Engineer: The target is a bacterial protein containing a metallo-beta-lactamase domain, and the binder is a nanobody.

Target: MKKEVLYDNGTIQWTVLARDPNKPESIIDTNEYIIQVGDESMLLDPGGMEIFPSVLSMVSEVIELSSIKAYLCSHQDPDIMSSLPMWMELTPNAKVYVSWLWNGFIAHFGYKFAPNLYPVPDEGMHVKLGDQHLQLIPAHYLHSSGNFHLFDPESKILFSGDVGAALLPNDADLYVSDFSSHIHYMQMFHQRWMPSNSAKDMWLARVRKLGVEMMCPQHGAIFRGDDVERFFDWFDALQVGKAQRLT

Starting binder: QVQLVETGGGLVQTGGSLRLSCKASGRSIRIYAMGWFRQAPGKERDFVAKIFWEPGMTTYADSVKGRFTISRDNASNMVYLLMNNLKPEDTAVYYCAAEVFEEDDDILYSAYEYWGQGTQVTVSS

Structure prediction before any mutation:
């Protein structure tokens, strides 16, 4: 994994733990994000069980573990949150924000997590970190039925979960370098995994209003500058929900 | 402005019971969660129990499980703590706390934390 500082204004810092170019191609890579505001930190999609030792090691290089006040789990998939039992042992007072749909399912990791679970209502909510209010943006059916993204109004960074995800070669750059060629690595995923054109349209209507300057997916490369609007235009035109070879 | 008012504290013998009540009042209140914390003399404030308004999920501190029950009345914005089989170590000031969504953002609501003044519970041997 590689660390990269995405944003730092002296008060708020975003760090990504990005793909390891030496990782076997049989493993789906994930991006883990750390948000720091003063002495408080939040992890976004802390990752699967397999990568937990590596993620823990790299997180410990960036922050003190005691500074972790919250986690966001965008949805319920194993590569997003199967490491949660280990994180909760290390940070027993941290809040875990996740769609209310998944609370009973996550309880199968152990009922000791119940005090940590913070159910997010379907319309979303703000989450306070230090003196900042981060926005949990509804992203239901993109692809999970209970799914949230996160927007930081100070940095204008959108954590977009699986929206914008790409399956890239191991040697690919952290940032999108040519949007047109990048489409090849994300189109099938969005067509097959995103079940609802209506959900896509609702999400686009919501996020276009935010003034997003950087879009950070859970898989693949980060969109910045004009590539954010290029992604929105491309996704707007894309037909999704293609479970069959198609009609 | 949200105000929280606790009632039901008092003096009780070991093995006895009390029921605490807390009312949240204010304009257009939409509760995210309500709960109870307690503070013994010389100690930090400790979590006791909480309930999320939707979907009604409850959580308890290990020290009170099986003895205390949290419940709510959505219509009256009330939360209750039924405390059974009280022990001297349950002696504390009990605080009602709430996280309440406020209508001050065109996009999303924020959950703000509010606290009551506290009510004394004393369990005598």
């Amino acid at each position: 994994m590689k660390k990269e500082v995405l944003y730092d204004n002296g008060t708020i810092q975003w760090t990504v733990l990005a793909r390891d170019p030496n990782k076997p191609e049989s493993i789906i890579d994930t991006n883990e994000y750390i948000i720091q505001v003063g002495d408080e930190s939040m992890l976004l999609d802390p990752g699967g069980m397999e990568i937990f030792p590596s993620v823990l090691s790299m997180v410990s290089e960036v922050i003190e573990l005691s500074s972790i006040k919250a986690y966001l789990c965008s949805h319920q998939d194993p590569d997003i949150m199967s490491s949660l039992p280990m994180w909760m042992e290390l940070t027993p007072n941290a809040k875990v924000y996740v769609s209310w749909l998944w609370n009973g399912f996550i309880a199968h990791f152990g009922y000791k997590f119940a005090p940590n679970l913070y159910p997010v209502p379907d319309e979303g909510m703000h989450v306070k970190l230090g003196d900042q209010h981060l926005q949990l943006i509804p992203a239901h059916y993109l692809h999970s039925s209970g799914n949230f993204h996160l927007f930081d109004p100070e940095s204008k960074i959108l954590f977009s979960g699986d929206v914008g995800a790409a399956l890239l070669p191991n040697d690919a750059d952290l940032y999108v370098s040519d949007f047109s060629s990048h489409i090849h690595y994300m189109q099938m995923f969005h067509q097959r995994w995103m079940p609802s054109n209506s959900a896509k349209d609702m999400w686009l209507a919501r996020v276009r209003k935010l003034g997003v300057e950087m879009m950070c997916p859970q898989h693949g490369a980060i969109f910045r500058g004009d590539d954010v609007e290029r992604f929105f235009d491309w996704f707007d035109a894309l037909q999704v929900g293609k479970a069959q070879r198609l009609t | 402005q949200v105000q929280l008012v606790e009632t039901g504290g008092g003096l009780v013998q070991t093995g006895g019971s009390l029921r605490l009540s807390c009312k949240a009042s204010g304009r257009s209140i939409r509760i995210y969660a309500m709960g109870w914390f307690r503070q013994a003399p010389g100690k930090e404030r400790d979590f006791v129990a909480k309930i999320f308004w939707e979907p009604g999920m409850t959580t308890y501190a290990d020290s009170v499980k099986g003895r205390f029950t949290i419940s709510r009345d959505n219509a009256s914005n009330m939360v209750y703590l039924l405390m059974n089989n009280l022990k001297p170590e349950d002696t504390a000031v009990y605080y009602c706390a709430a996280e309440v969504f406020e209508e001050d953002d065109d996009i999303l609501y924020s959950a703000y934390e509010y606290w009551g003044q506290g009510t004394q519970v004393t369990v005598s041997s």

Where does it sit?

Analyst: On a patch of helix, strand and loop that includes the target's Pro115, Tyr118, Pro119, Glu123, Met125 and His126. Numbering is sequential along each chain, with no antibody scheme. All structures and outcomes here are computed, not measured.

Engineer: Each candidate mutates the parent sequence, the best binder so far. Would F101P change binding?

Analyst: Yes, it is predicted to be far weaker. Phe101 in CDR3 rests against the target's Pro121 and Met125, and the mutant finds no reliable placement. Proline restricts the backbone and may distort the loop.

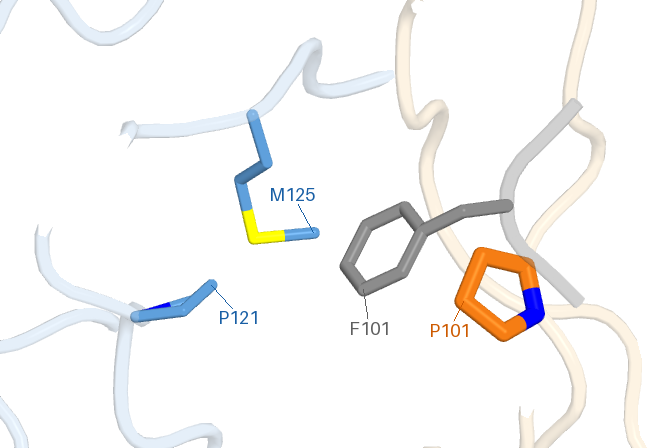
F101P near the target's Pro121 and Met125, with the old side chain gray, the new one orange and target residues blue. These views use one predicted model apiece and draw its polar contacts as dashes; a bond that most other predictions lack is treated as absent in the text.

Engineer: Which way does Y32L/Y109N move binding?

Analyst: Sharply downward in the prediction, with no dependable pose. Tyr32 in CDR1 lies against the target's Tyr118, Pro119 and Met125 and hydrogen-bonds to the Pro119 backbone. Tyr109 in CDR3 bonds through its backbone to the target's His126. Leucine lacks the ring and hydroxyl, but either mutation could be responsible.

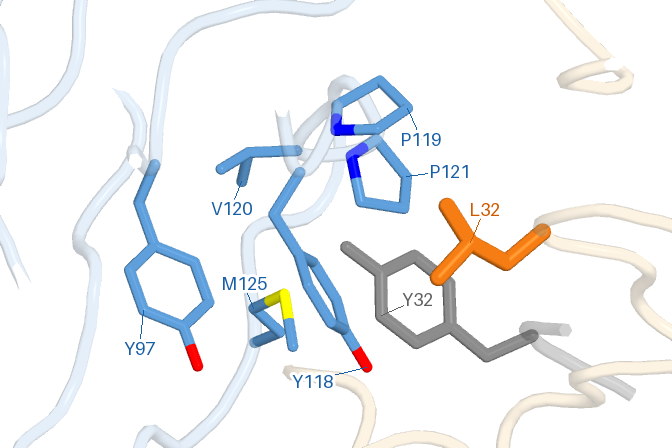
Y32L near the target's Tyr118, Pro119 and Met125.

Engineer: Could K50H/F101H/D105L boost binding?

Analyst: No, a large drop is predicted, and the placement becomes uncertain. Lys50 in CDR2 hydrogen-bonds to the target's Tyr118, which the shorter histidine may not reach. Position 101 also becomes more polar, while Asp105 in CDR3 only grazes the target.

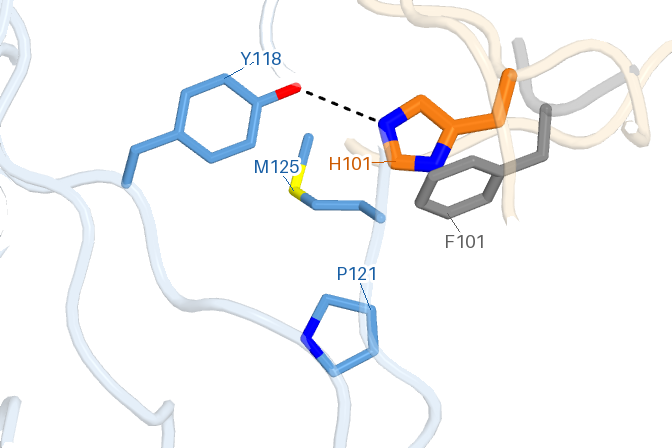
F101H near the target's Tyr118, Pro121 and Met125.

Engineer: Does R30H/E99F/S110Y weaken or strengthen the grip?

Analyst: It greatly weakens the modelled grip, leaving no trustworthy pose. Arg30 in CDR1 forms a salt bridge with the target's Glu123, which a mostly neutral histidine would struggle to keep. In CDR3, bulky rings replace Glu99, near the target's Tyr118, and Ser110, which hydrogen-bonds to its His126. Crowding may contribute.

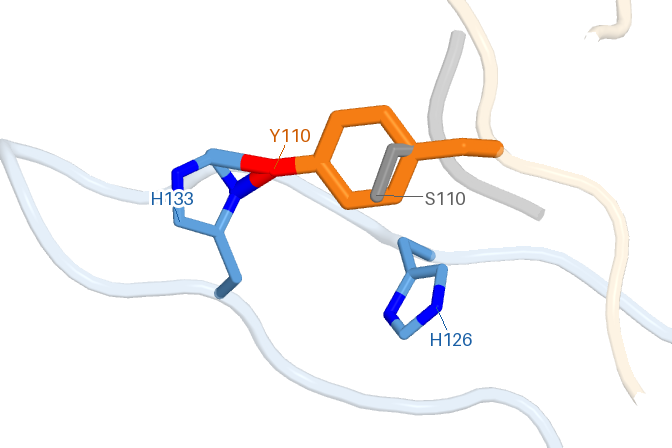
S110Y near the target's His126 and His133.

Engineer: Would T59E hurt binding?

Analyst: Yes, it's predicted to hurt, and the pose is unreliable. Thr59 in CDR2 sits against the target's Ala114 and Pro115. That nonpolar surface probably suits a longer, charged side chain poorly.

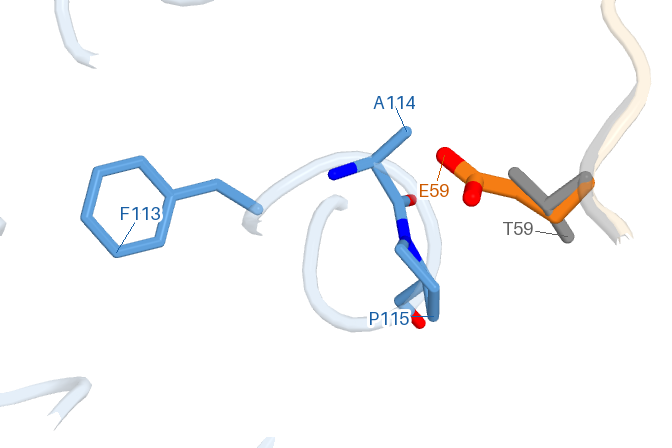
T59E laid onto the earlier design's pose, near the target's Phe113, Ala114 and Pro115.

Engineer: Would R30T/Y32R bind any differently?

Analyst: Yes, far more weakly by prediction, with no settled placement. Threonine cannot form the salt bridge to the target's Glu123, and arginine brings charge to where Tyr32 meets Pro119 and Met125. Either could explain it.

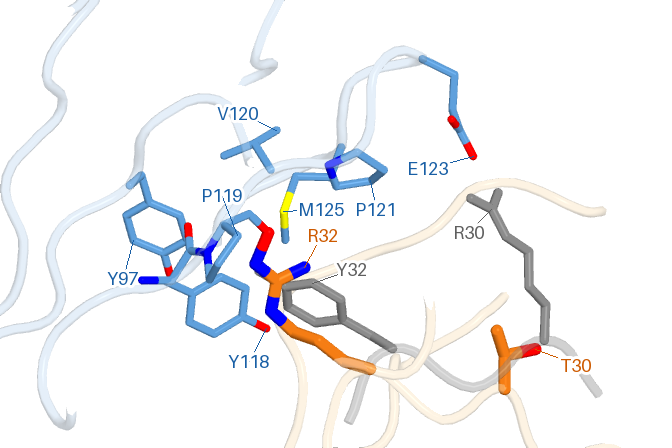
R30T/Y32R near the target's Tyr118, Pro119, Glu123 and Met125.

Engineer: What direction does F52Y/D105Y take?

Analyst: Predicted binding deteriorates steeply, and no convincing pose emerges. Phe52 in CDR2 nestles against the target's Tyr118 and Pro119, while Asp105 just brushes its His126 and Gln135. Both mutations add bulk, so their effects cannot be separated here.

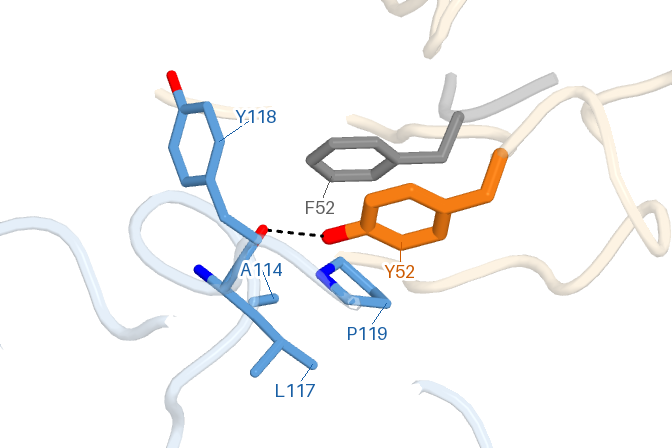
F52Y near the target's Leu117, Tyr118 and Pro119.

Engineer: Could R30S/D105N/L108I/S110G improve binding?

Analyst: No, it is expected to reduce binding, and the pose is doubtful. It removes the side chains that bond to the target's Glu123 and His126, neutralizes Asp105, and reshapes Leu108 in CDR3, which contacts the target's Gly124 and Gln135. The loss may be cumulative.

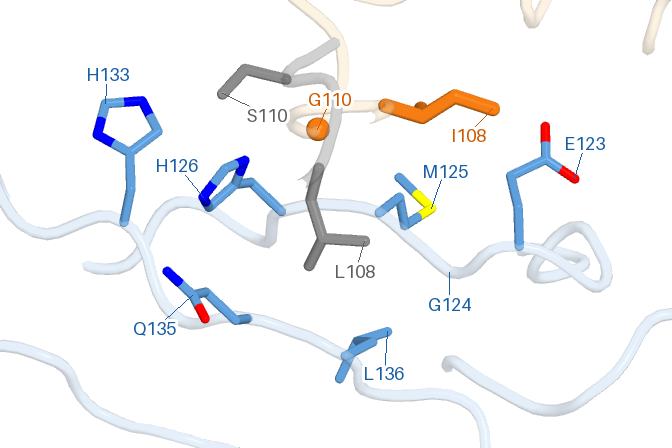
L108I/S110G laid onto the earlier design's pose, near the target's Gly124, His126 and Gln135.

Engineer: Does Y112D loosen or tighten the grip?

Analyst: It tightens the predicted grip and joins the parent sequence. Tyr112 in CDR3 only skims the target's His133, and aspartate makes no lasting contact, so the effect seems indirect. The binder's Glu99 gains a salt bridge to the target's Lys95 and a hydrogen bond to Tyr118, and framework Lys65 meets the target's Tyr111. The binder's Met57 and Leu108 give up some contacts.

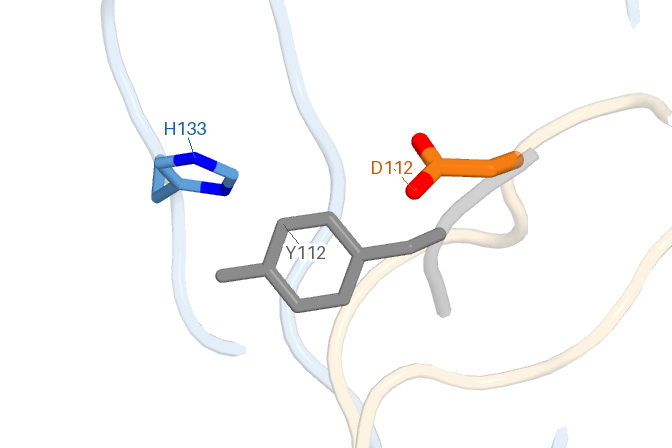
Y112D near the target's His133.

Engineer: Would F52H hurt?

Analyst: Yes, binding is predicted to weaken. Histidine still touches the target's Pro119 but loses Tyr118, as does the hydrogen bond from the binder's Lys50. The binder's Tyr32 and Lys65 also shed contacts. A smaller, more polar ring apparently fills this spot less well.

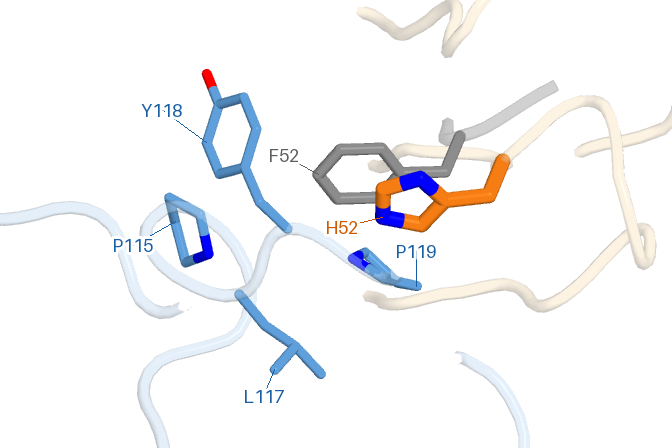
F52H near the target's Tyr118 and Pro119.

Engineer: Would F52Y alone change binding?

Analyst: Yes, predicted binding is far weaker, without a credible pose. Only a hydroxyl is added, which suggests that the space beside the target's Tyr118 and Pro119 is snug and unfriendly to polar groups.

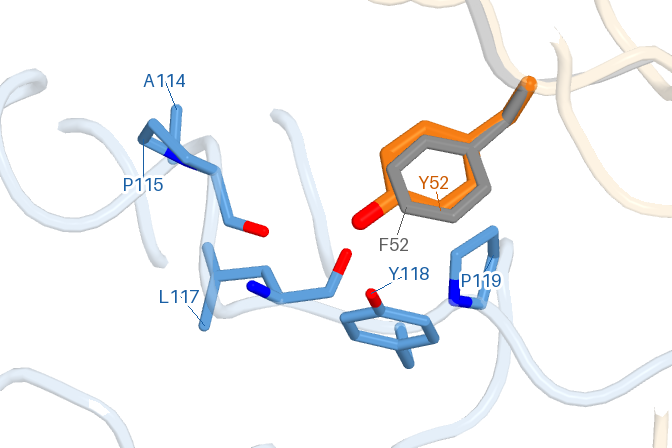
F52Y laid onto the earlier design's pose, near the target's Tyr118 and Pro119.

Engineer: Which way does L108F go?

Analyst: Downward in the prediction, with an uncertain placement. In this parent, Leu108 lies against the target's Glu123 and Met125 and pairs backbone to backbone with His126. A larger, rigid ring may disrupt that pairing.

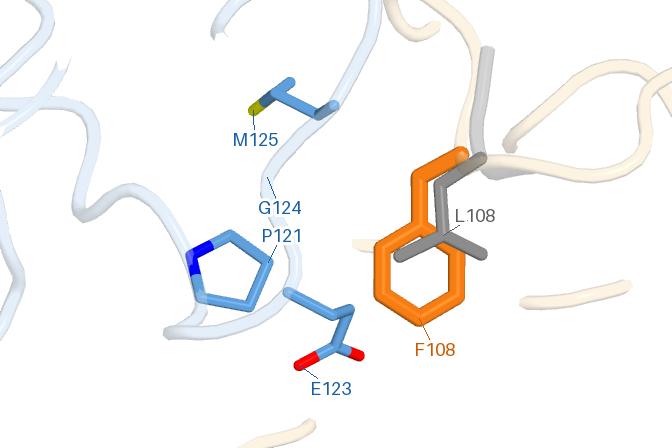
L108F near the target's Glu123, Gly124 and Met125.

Engineer: Could A33Y/P55I/T58I/I107M boost binding?

Analyst: Yes, a gain is predicted, and all four are carried forward. Tyr33 in CDR1 reaches the target's Tyr118, where alanine made no steady contact. Ile55 in CDR2 keeps the target's Trp100 and adds Pro119. Position 107 in CDR3 trades the target's His126 for Arg206, and position 58 stays clear of the target. Broader nonpolar coverage may outweigh the binder's Glu54 nearing the like-charged target Glu123, and Glu99 losing Tyr118. No single mutation can be credited.

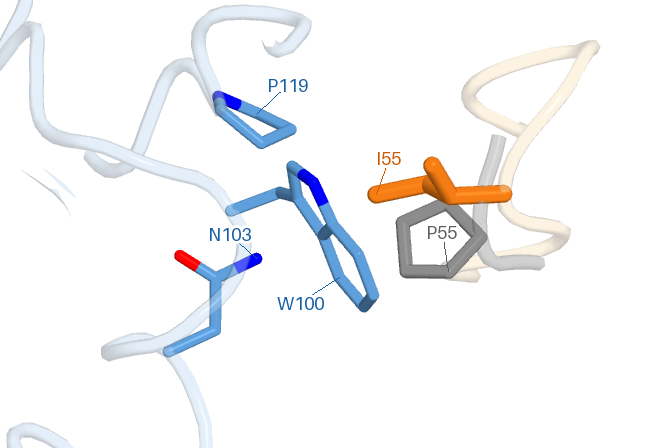
P55I near the target's Trp100, Asn103 and Pro119.

Engineer: Does Y32T/Y33D/F52G/L108F weaken or strengthen the grip?

Analyst: It greatly weakens the computed grip, and no stable placement appears. The mutations strip the aromatic side chains from around the target's Tyr118, a likely cause, and repeat the phenylalanine at 108 that fared poorly alone.

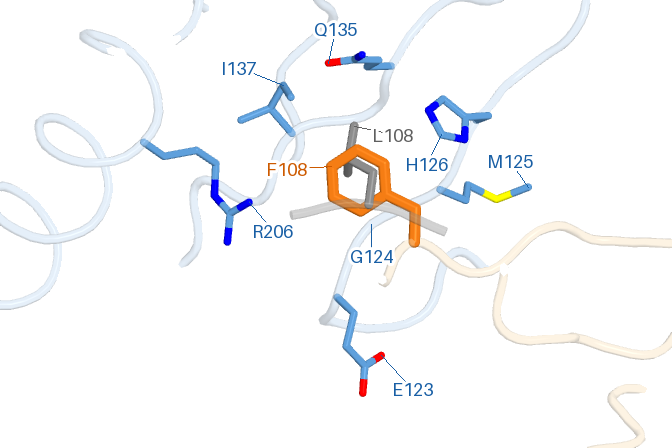
L108F near the target's Gly124, Met125, His126 and Gln135.

Engineer: Would D104R/A111V hurt?

Analyst: No, the pair is predicted to help, and it enters the parent sequence. In CDR3, Arg104 reaches the target's His126, where aspartate had no steady contact, while Val111 only grazes its Met125. The binder's Met57 picks up the target's Leu117, and the close approach of Glu54 to Glu123 disappears. Any of these might contribute.

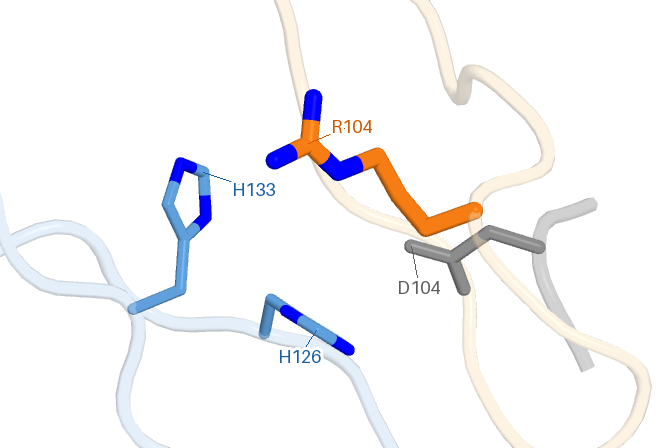
D104R near the target's His126 and His133.

Engineer: Would F101V/S110P/E113D bind any differently?

Analyst: Yes, more strongly in the prediction, so these CDR3 mutations are kept. Pro110 touches the target's His126 as serine did and adds His133, while Val101 and Asp113 make no persistent contact. The binder's Ile55 now reaches the target's Pro121, and Asp105 hydrogen-bonds to its His126, although the salt bridge to Lys95 goes. The ring at 101 is dispensable in this setting, perhaps because neighbors compensate.

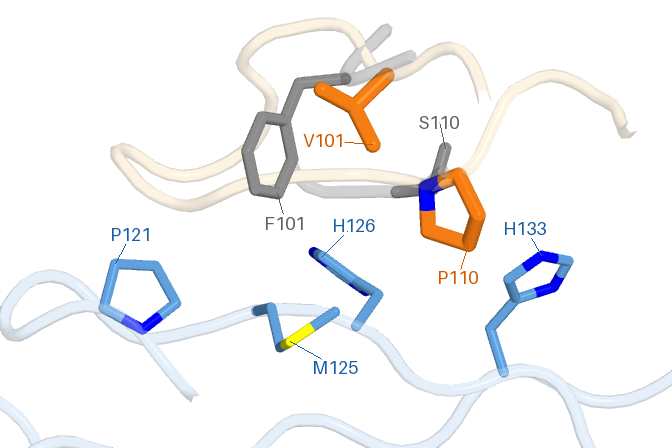
F101V/S110P near the target's Pro121, Met125, His126 and His133.

Engineer: What direction does S28G/I29F/I31P take?

Analyst: Predicted binding stays about level, so the parent sequence stands. These CDR1 positions have no steady target contact before or after. The salt bridge to the target's Lys95 returns, but so does the like-charge approach to its Glu123, and the two may cancel.

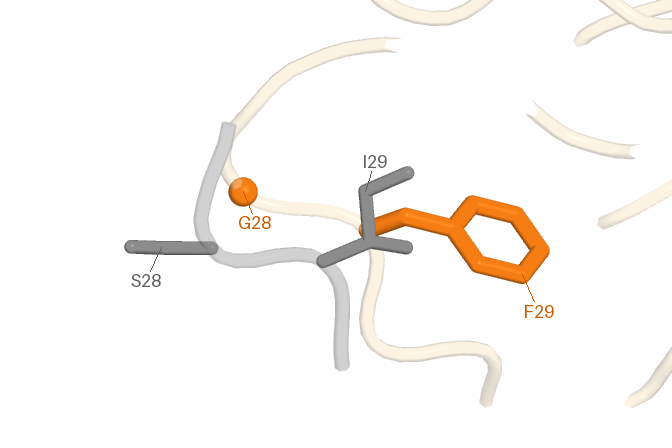
S28G/I29F, with no target residue close enough to be drawn.

Engineer: Which design comes out best?

Analyst: The one carrying A33Y/P55I/T58I/F101V/D104R/I107M/S110P/A111V/Y112D/E113D. It is predicted to bind far better than the start, with a confidently modelled interface.

Final binder: QVQLVETGGGLVQTGGSLRLSCKASGRSIRIYYMGWFRQAPGKERDFVAKIFWEIGMITYADSVKGRFTISRDNASNMVYLLMNNLKPEDTAVYYCAAEVVEERDDMLYPVDDYWGQGTQVTVSS

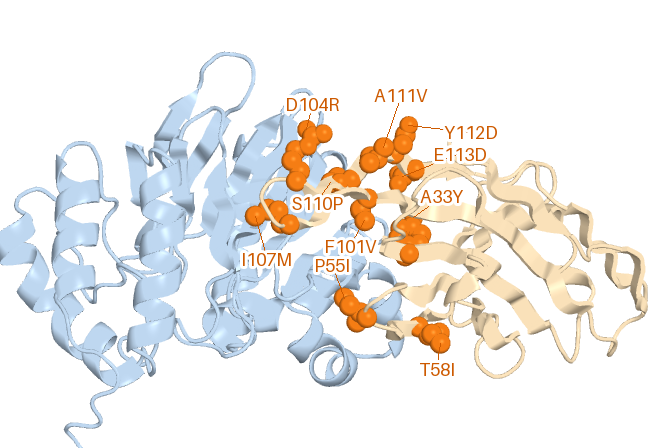
The whole final complex, with the target pale blue, the binder pale orange and side chains that differ from the start as orange spheres.

Engineer: What does this target want from a binder?

Analyst: The predictions favor aromatic side chains at binder positions 32, 33 and 52 around the target's Tyr118 and Pro119, with Lys50 supplying hydrogen bonds. Nonpolar Ile55 and Met57 extend that coverage, compact Thr59 meets the target's Ala114 and Pro115, and Arg30 pairs with its Glu123.

In CDR3, they favor Leu108 bonding through its backbone to the target's Gly124 and His126, with Met107 alongside. The binder's Tyr109 and Pro110 cover the target's His126 and His133, and Asp105 adds a hydrogen bond. Aspartate is preferred to tyrosine at 112, though it makes no steady contact.

The clearest things to avoid are those tested alone: tyrosine or histidine at 52, glutamate at 59, proline at 101 and phenylalanine at 108. Replacing Arg30 or Tyr32 also looks risky, though that evidence comes only from combined mutations.